User: The target is a bacterial NIPSNAP family protein, and the binder is a nanobody.

Target sequence: MITCVIEYDIDPFQIQEFTRYAQAWPTIIERCGGDLTGYYVPHEGATTHGLALINFPSLAAYEQYRQALRQDPDAQKNIEFSRQTRCIRKECRSFLRRV

Starting nanobody: QVQLVESGGGLVQAGDSLRLSCAASGRTSSINAMAWFRQAPGKEREFVAAINLDDGDTYYADSVRGRFTISKDNAKNTVNLRMNSLKSEDTAIYYCAADRVWYEMFLDDPRFYDYWGQGTQVTVSS

In silico complex, binder last:
């Protein structure tokens, strides 16, 4: 069991747009094979950071999930929304394991 | 607002090495992903390698892993592709691509790159 951790640097003038982006993902992620722990957006404080945690049994399962996302029309629309709004300034991805 | 210029292409023999360079100019401070793609005649554009300009992380297509190395020179806003052990199958036009976002899940998809160079020809003769 591994967890894909996605950390976002969000444009502070586009927090509402990032929130809409994040709200579209749970259904898409789960039908494509990801086990979503949660998608988090800024609430309080000075942060412009977002966070997503998605569990997979292996990196091979993650790669299958990536291929499913590439074919999913709603995933493509959501990513295009993020590109049009430029709500994401950077995303970083890492794979962690629970100890 | 970003211009990409490739250089270093040419005619080489199988087994040779070649180094491609991509110089970025314009509003480059917002670019976080740079990549190489290639297109052989009659084929679709194919991902080769990508590099994260912030942390230097790299990603390679399976067909070039171990033979090609992507690297960056932050001082010159330049990304390089060192191509070793070239094969005739590597013959293609090589394109530099860039985007503001490192979409780690879609690094190999040309639709996720906003900026493109004009390409440089690499021909590997047997």
């Amino acid at each position: 069991m591994i967890t894909c951790v996605i950390e976002y640097d969000i444009d502070p003038f586009q927090i509402q747009e990032f929130t809409r982006y994040a709200q579209a993902w749970p259904t898409i992620i789960e039908r494509c094979g990801g086990d979503l722990t949660g998608y988090y957006v800024p609430h309080e404080g000075a942060t412009t950071h977002g966070l997503a945690l998605i569990n997979f049994p292996s990196l091979a399962a993650y790669e299958q999930y990536r291929q499913a996302l590439r074919q999913d029309p709603d995933a493509q629309k959501n990513i295009e929304f993020s590109r049009q709004t430029r709500c994401i300034r950077k995303e970083c991805r890492s794979f962690l394991r629970r100890v | 607002q970003v211009q990409l210029v490739e250089s270093g292409g040419g005619l080489v023999q199988a087994g040779d090495s070649l180094r491609l360079s991509c110089a970025a100019s314009g509003r480059t401070s917002s670019i976080n992903a740079m990549a190489w793609f290639r297109q052989a005649p009659g084929k679709e554009r194919e991902f080769v390698a990508a590099i994260n300009l912030d942390d230097g992380d790299t990603y390679y297509a399976d067909s070039v892993r171990g033979r090609f190395t992507i690297s960056k020179d932050n001082a010159k806003n330049t990304v390089n592709l060192r191509m070793n052990s070239l094969k005739s199958e590597d013959t293609a036009i090589y394109y530099c691509a860039a985007d503001r976002v490192w979409y780690e899940m879609f690094l190999d998809d040309p639709r996720f790159y906003d900026y493109w160079g004009q390409g440089t020809q690499v021909t590997v003769s047997s």

What is the site like?

Advisor: It spans helices and strands and is rich in positive charge, including target Arg66, Arg70, Arg83, Arg86, Lys90 and Arg93. Among these lie the hydrophobic Leu69, Ile79 and Ile88. The nanobody meets it mainly through CDR3, and numbering is sequential along each chain, not by an antibody scheme. All structures and outcomes here are computed rather than measured, so real binding may differ.

User: Would swapping binder methionine 105 to aspartate be a gain or a loss?

Advisor: A predicted loss. Met105 in CDR3 nestles against target Tyr62, Tyr65, Arg66, Leu69 and Arg93. The candidate cannot be placed reliably, but a short, charged side chain probably suits this partly hydrophobic spot poorly.

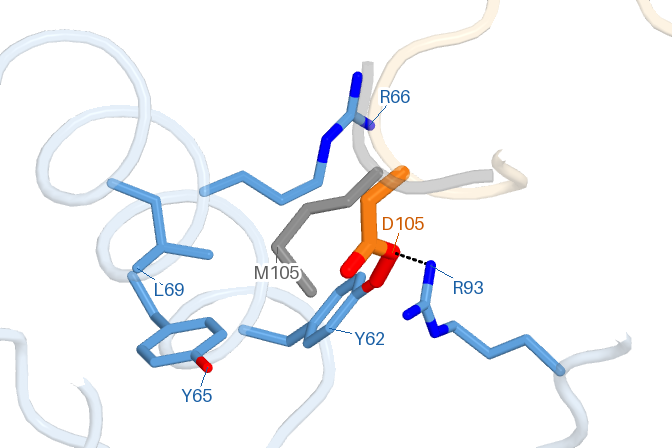
Methionine 105 to aspartate, with the old side chain gray, the new one orange, and target residues including Tyr62, Arg66 and Leu69 blue. Only one of the repeated predictions is pictured each time, with dashes for its possible hydrogen bonds; only those that persist from model to model count as bonds in the text.

User: Does asparagine 32 to aspartate improve recognition of the target?

Advisor: No, predicted recognition worsens. Asn32 in CDR1 only grazes target Lys90. An acid near a lysine sounds attractive, yet no dependable complex emerges, and that faint contact does not explain why.

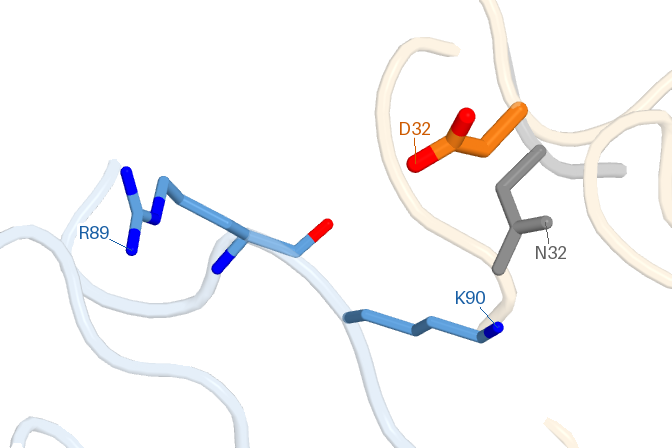
Asparagine 32 to aspartate, near target Arg89 and Lys90.

User: What does tyrosine 113 to leucine do to binding strength?

Advisor: Computed binding strength decreases. Tyr113 in CDR3 hardly reaches target Arg83, and the candidate's placement is uncertain. The ring may support the loop's shape, though the contacts cannot establish that.

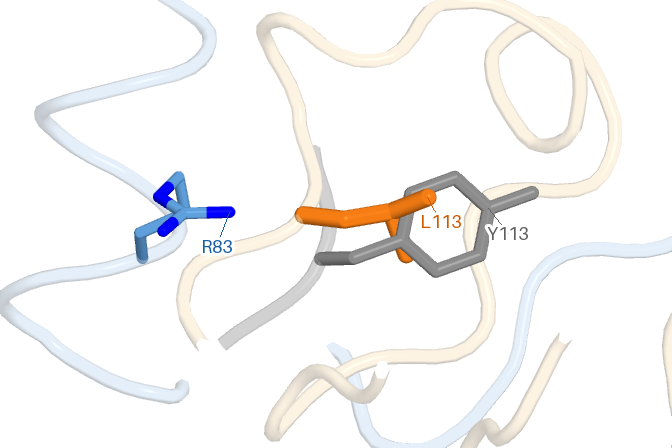
Tyrosine 113 to leucine, beside target Arg83.

User: Does arginine 111 to valine make this a weaker binder?

Advisor: Yes, weaker in the prediction. Arg111 in CDR3 hydrogen-bonds to target Gln76. Valine's side chain cannot do that, which may be why this candidate finds no convincing fit.

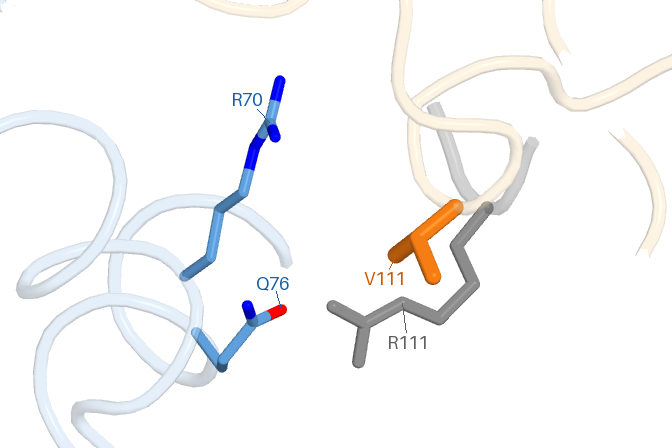
Arginine 111 to valine, with target Arg70 and Gln76.

User: With aspartate 114 to alanine, does the binder become less sticky?

Advisor: Yes, it is expected to be less sticky. Asp114 in CDR3 forms salt bridges with target Arg83 and Arg86. The new contacts are unresolved, but removing an acid beside these arginines plausibly costs useful attraction.

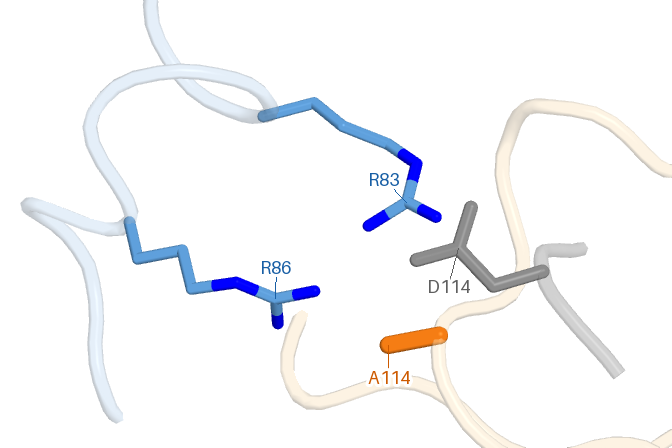
Aspartate 114 to alanine, with target Arg83 and Arg86.

User: Would methionine 105 to glutamine, together with aspartate 114 to alanine, be a gain or a loss?

Advisor: A computed loss. The pair replaces the methionine lying against target Tyr62 and Leu69 and removes the acid facing Arg83 and Arg86, leaving no trustworthy arrangement. Since the alanine swap already loses alone, this says little about glutamine.

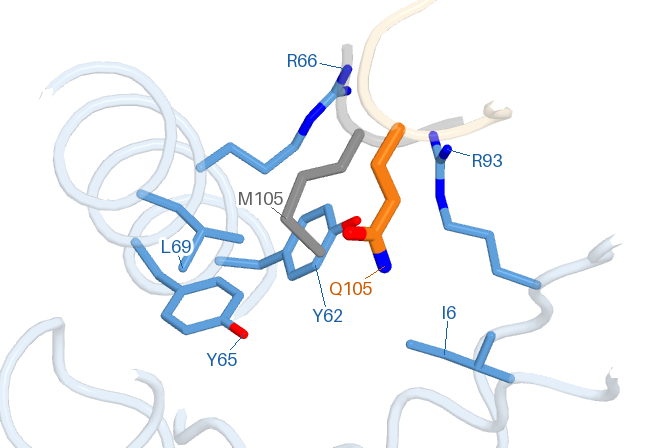
Methionine 105 to glutamine, among target Ile6, Tyr62, Arg66 and Arg93.

User: Do tyrosine 103 to phenylalanine and aspartate 114 to asparagine improve recognition?

Advisor: No, modelled recognition worsens. Tyr103 in CDR3 rests on target Arg83, which also pairs with binder Asp114. The swaps roughly preserve shape but remove a hydroxyl and a charge. Either could matter, and the docking is too uncertain to tell.

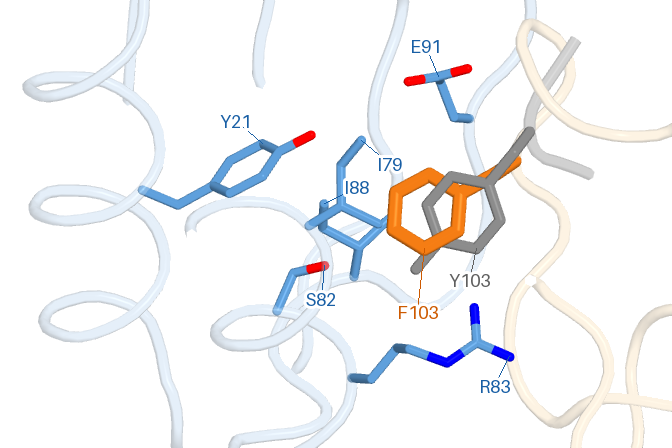
Tyrosine 103 to phenylalanine, with target Ile79, Arg83, Ile88 and Glu91.

User: Identify the impact of phenylalanine 112 to tryptophan plus aspartate 114 to asparagine.

Advisor: Predicted binding strength falls. Phe112 in CDR3 sits against target Ile79, and the candidate has no clear bound position. The bigger ring might crowd that spot, but losing the charge at binder position 114 could be enough.

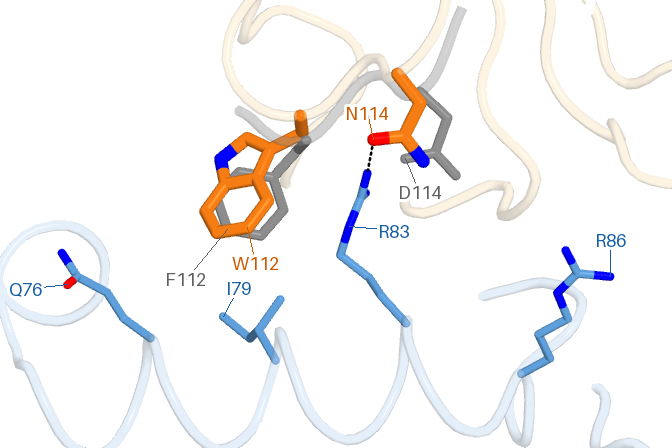
Phenylalanine 112 to tryptophan and aspartate 114 to asparagine, with target Ile79, Arg83 and Arg86.

User: Is the binder weaker with arginine 100 to glutamine and tryptophan 102 to arginine?

Advisor: Yes, it is predicted to be weaker. In CDR3, Arg100 leans on target Arg86 despite their like charges, while Trp102 brushes target Glu91. The candidate's geometry is doubtful. Any relief from repulsion may be outweighed by lost packing or by another arginine near this positive surface.

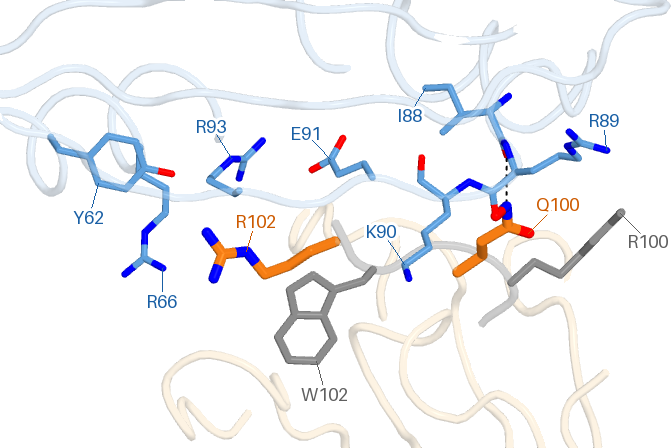
Arginine 100 to glutamine and tryptophan 102 to arginine, with target Ile88, Lys90 and Glu91.

User: Do valine 101 to proline and phenylalanine 112 to leucine make it less sticky?

Advisor: Yes, less sticky as modelled. Val101 in CDR3 covers target Ile88, and Phe112 covers target Ile79. No reliable complex results, perhaps because proline constrains the loop or leucine fits less well than the ring.

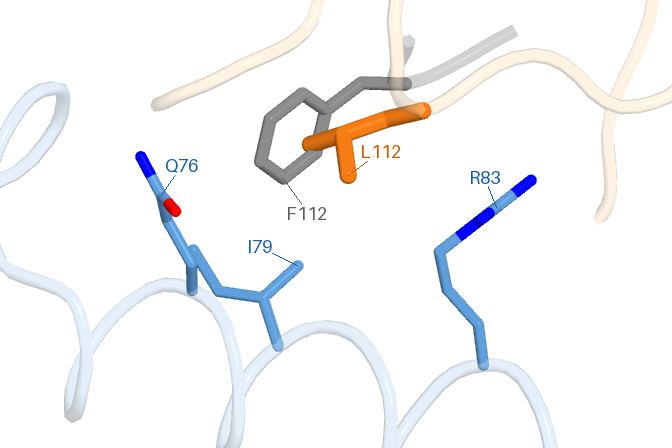
Phenylalanine 112 to leucine, with target Gln76, Ile79 and Arg83.

User: Is tyrosine 103 to histidine with phenylalanine 106 to tyrosine a gain or a loss?

Advisor: A loss, by the prediction. Tyr103 lies against target Arg83, and Phe106, also in CDR3, against target Arg70 and Ile79. Both swaps add polarity where rings provide packing, but without a credible placement or separate swaps, neither can be blamed.

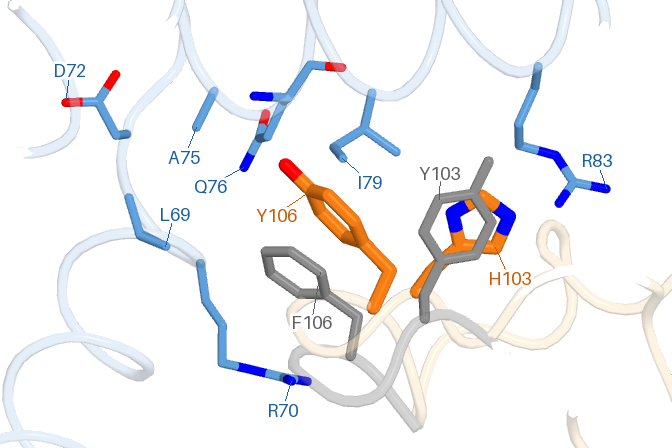
Tyrosine 103 to histidine and phenylalanine 106 to tyrosine, with target Arg70, Ile79 and Arg83.

User: Do methionine 105 to glutamine and phenylalanine 106 to tryptophan improve recognition?

Advisor: Yes, predicted recognition improves greatly, and this replaces the starting nanobody as the best design so far. Gln105 gives up methionine's packing on target Tyr65 and Leu69, reaches Ile6, and hydrogen-bonds to Tyr62 and Glu91, keeping its backbone bond to Arg66. Trp106 lies against target Arg66, Leu69 and Arg70, whereas phenylalanine meets Arg70 and Ile79.

Elsewhere, binder Tyr103 gains a hydrogen bond to target Arg83, and binder Glu104 trades its bond to the Arg93 backbone for backbone pairing with target Glu91. Binder Phe112 loses its backbone bond to Arg83, and Asp114 its salt bridge to Arg86. Glutamine may satisfy polar partners while tryptophan covers surface that methionine vacates, but neither swap can take the credit alone.

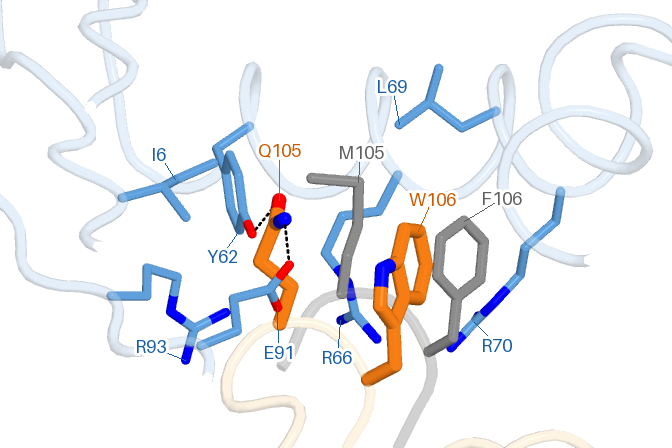
Methionine 105 to glutamine and phenylalanine 106 to tryptophan, with target Tyr62, Arg66, Leu69, Arg70 and Glu91.

User: From that design, how do aspartate 109 to leucine and phenylalanine 112 to tryptophan affect binding strength?

Advisor: Computed binding strength drops sharply. Asp109 in CDR3 forms a salt bridge with target Arg70, which leucine merely rests against. Trp112 extends beyond target Ile79 to Glu80 and Arg83, but binder Tyr103 and Gln105 lose their hydrogen bonds to Arg83 and Tyr62, respectively. The added packing apparently fails to repay the lost polar interactions.

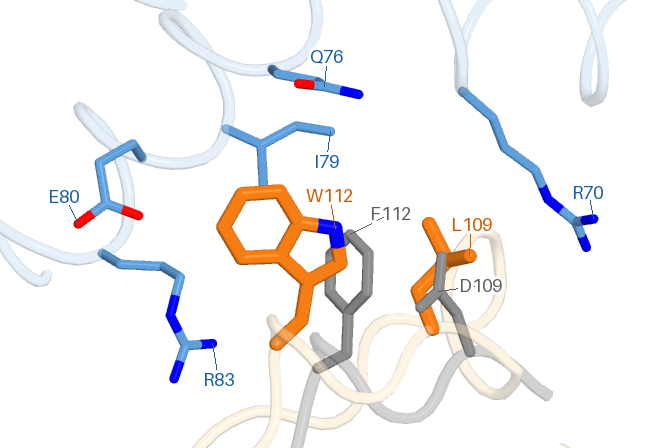
Aspartate 109 to leucine and phenylalanine 112 to tryptophan, with target Arg70, Ile79, Glu80 and Arg83.

User: Does aspartate 108 to glutamate weaken the binder?

Advisor: Yes, weaker binding is expected. Asp108 in CDR3 forms salt bridges with target Arg66 and Arg70, while glutamate only skims Arg66. Binder Gln105 also loses its bond to target Tyr62. The charge is unchanged, so side-chain length seems to matter here.

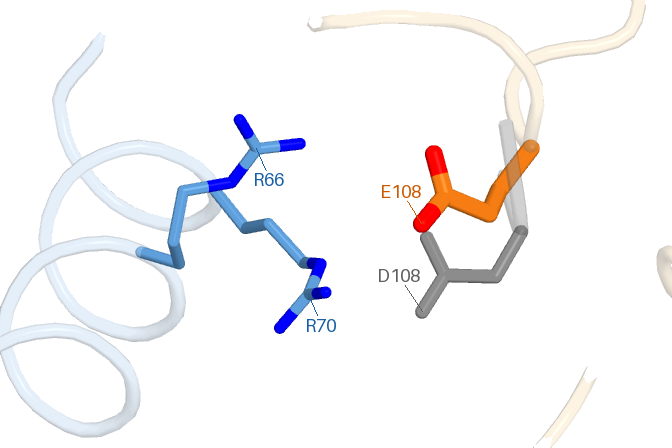
Aspartate 108 to glutamate, with target Arg66 and Arg70.

User: With tyrosine 113 to histidine, is it less sticky?

Advisor: Yes, predicted stickiness declines. Either residue makes only glancing contact with target Arg83, so the effect looks indirect. Binder Asp57 gains a salt bridge to target Lys90, among other shifts, but binder Asp108 loses its bridge to Arg70 and Tyr103 its bond to Arg83. As the leucine swap also suggests, tyrosine may help position the loop.

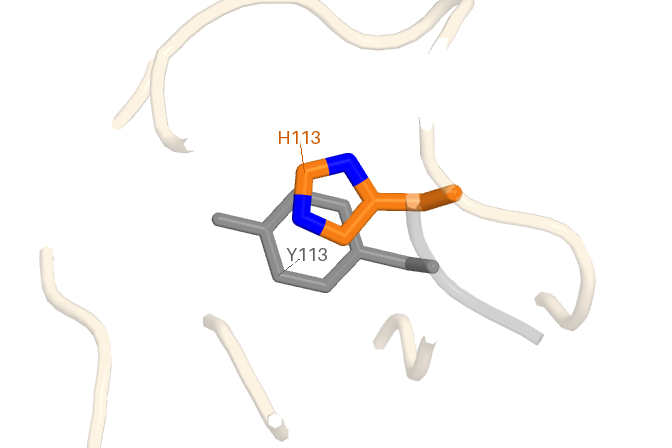
Tyrosine 113 to histidine, with no target residue close enough to be drawn.

User: Would tryptophan 106 to phenylalanine plus arginine 111 to glutamate be a gain or a loss?

Advisor: A large predicted loss. Trp106 covers target Arg66, Leu69 and Arg70, and Arg111 bonds to target Gln76 despite the nearby positive Arg70. The candidate has no dependable fit. Reversing the charge might ease repulsion, but the smaller ring or a disturbed hydrogen bond may cost more.

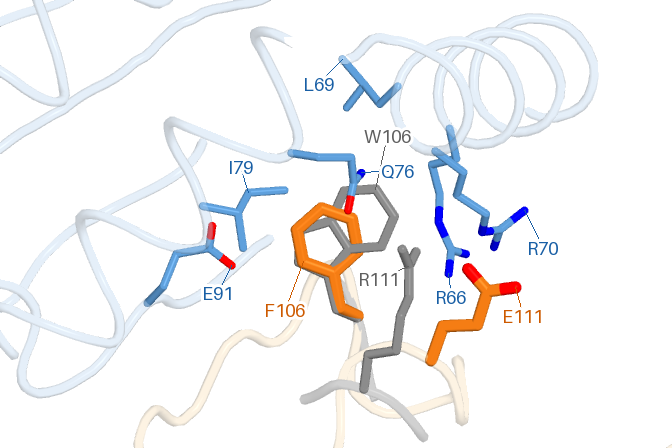
Tryptophan 106 to phenylalanine and arginine 111 to glutamate, with target Arg66, Leu69, Arg70 and Gln76.

User: Do glutamate 104 to tryptophan and aspartate 108 to glutamate improve recognition?

Advisor: No, computed recognition is far worse. Glu104 in CDR3 pairs backbones with target Glu91 and lies along Cys92 and Arg93. Where the candidate sits is unclear. Glutamate at 108 already loses alone, and a bulky tryptophan may also upset the backbone pairing.

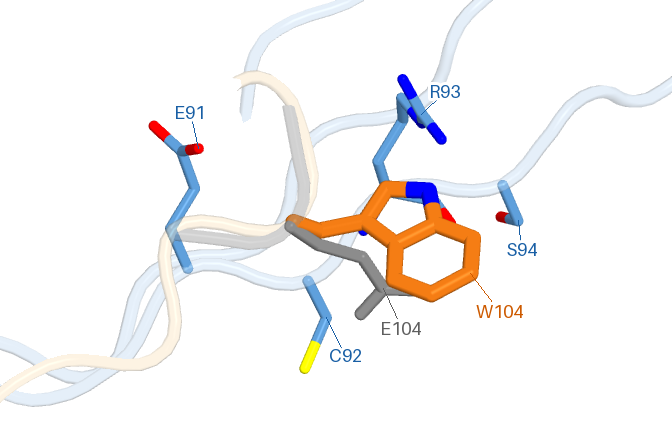
Glutamate 104 to tryptophan, laid onto the earlier design's pose, with target Glu91, Cys92 and Arg93.

User: What is the impact of tryptophan 102 to phenylalanine?

Advisor: Modelled binding strength decreases. In the best design so far, Trp102 presses against target Lys90 and pairs backbones with Glu91. Phenylalanine keeps only a faint touch on Glu91, and binder Gln105 loses its bond to target Tyr62. The larger ring probably helps hold the loop against the strand.

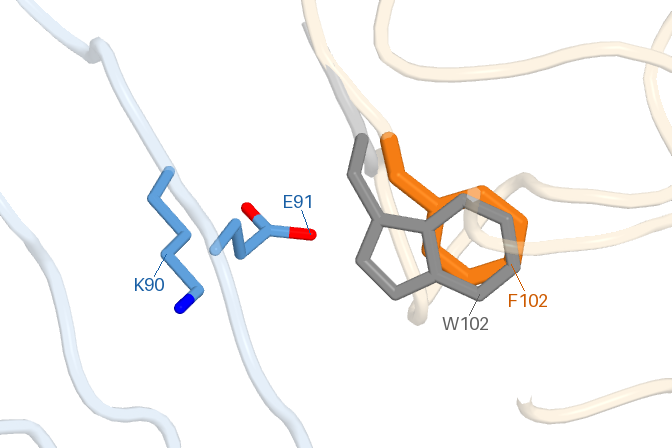
Tryptophan 102 to phenylalanine, with target Lys90 and Glu91.

User: Does asparagine 52 to aspartate make it a weaker binder?

Advisor: Not weaker; it is predicted to be stronger, and the swap is kept. Asn52 in CDR2 scarcely meets target Lys90, whereas aspartate forms a salt bridge with it. Adding charge at nearly the same size likely gains attraction without disturbing the rest of the interface.

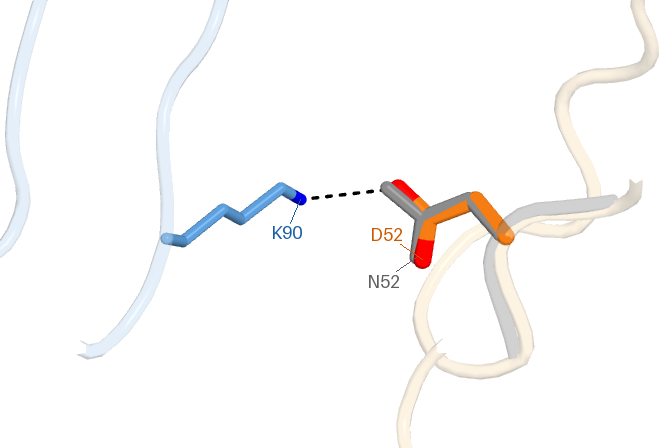
Asparagine 52 to aspartate, with target Lys90.

User: Which design is best overall?

Advisor: The one carrying asparagine 52 to aspartate, methionine 105 to glutamine and phenylalanine 106 to tryptophan. It is predicted to be far better than the start, with a confidently modelled interface.

Final sequence: QVQLVESGGGLVQAGDSLRLSCAASGRTSSINAMAWFRQAPGKEREFVAAIDLDDGDTYYADSVRGRFTISKDNAKNTVNLRMNSLKSEDTAIYYCAADRVWYEQWLDDPRFYDYWGQGTQVTVSS

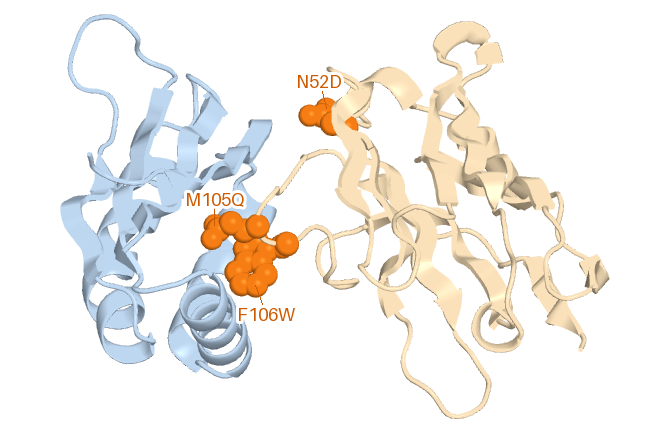
The whole final complex, with the target pale blue, the binder pale orange, and side chains that differ from the start as orange spheres.

User: What does this target want from a binder?

Advisor: The predictions favor short acids facing its positive residues: binder Asp52, Asp54 and Asp55 around target Lys90, Asp99 and Asp114 at target Arg83, Asp108 at target Arg66 and Arg70, and Asp109 at Arg70.

They also favor a CDR3 that follows the target strand, with binder Trp102 and Glu104 pairing with the backbone of target Glu91. A neutral hydrogen-bonding glutamine at 105 works together with a broad tryptophan ring at 106. Binder Val101 and Phe112 give hydrophobic cover to target Ile88 and Ile79, while binder Tyr103 and Arg111 hydrogen-bond to target Arg83 and Gln76.

The predictions disfavor lengthening Asp108, removing the acid at 114, shrinking Trp102, putting valine at 111, or replacing Tyr113 with leucine or histidine. Negative charge alone is not enough, since aspartate loses at binder positions 32 and 105. It is favored where it can reach a positive partner without giving up packing.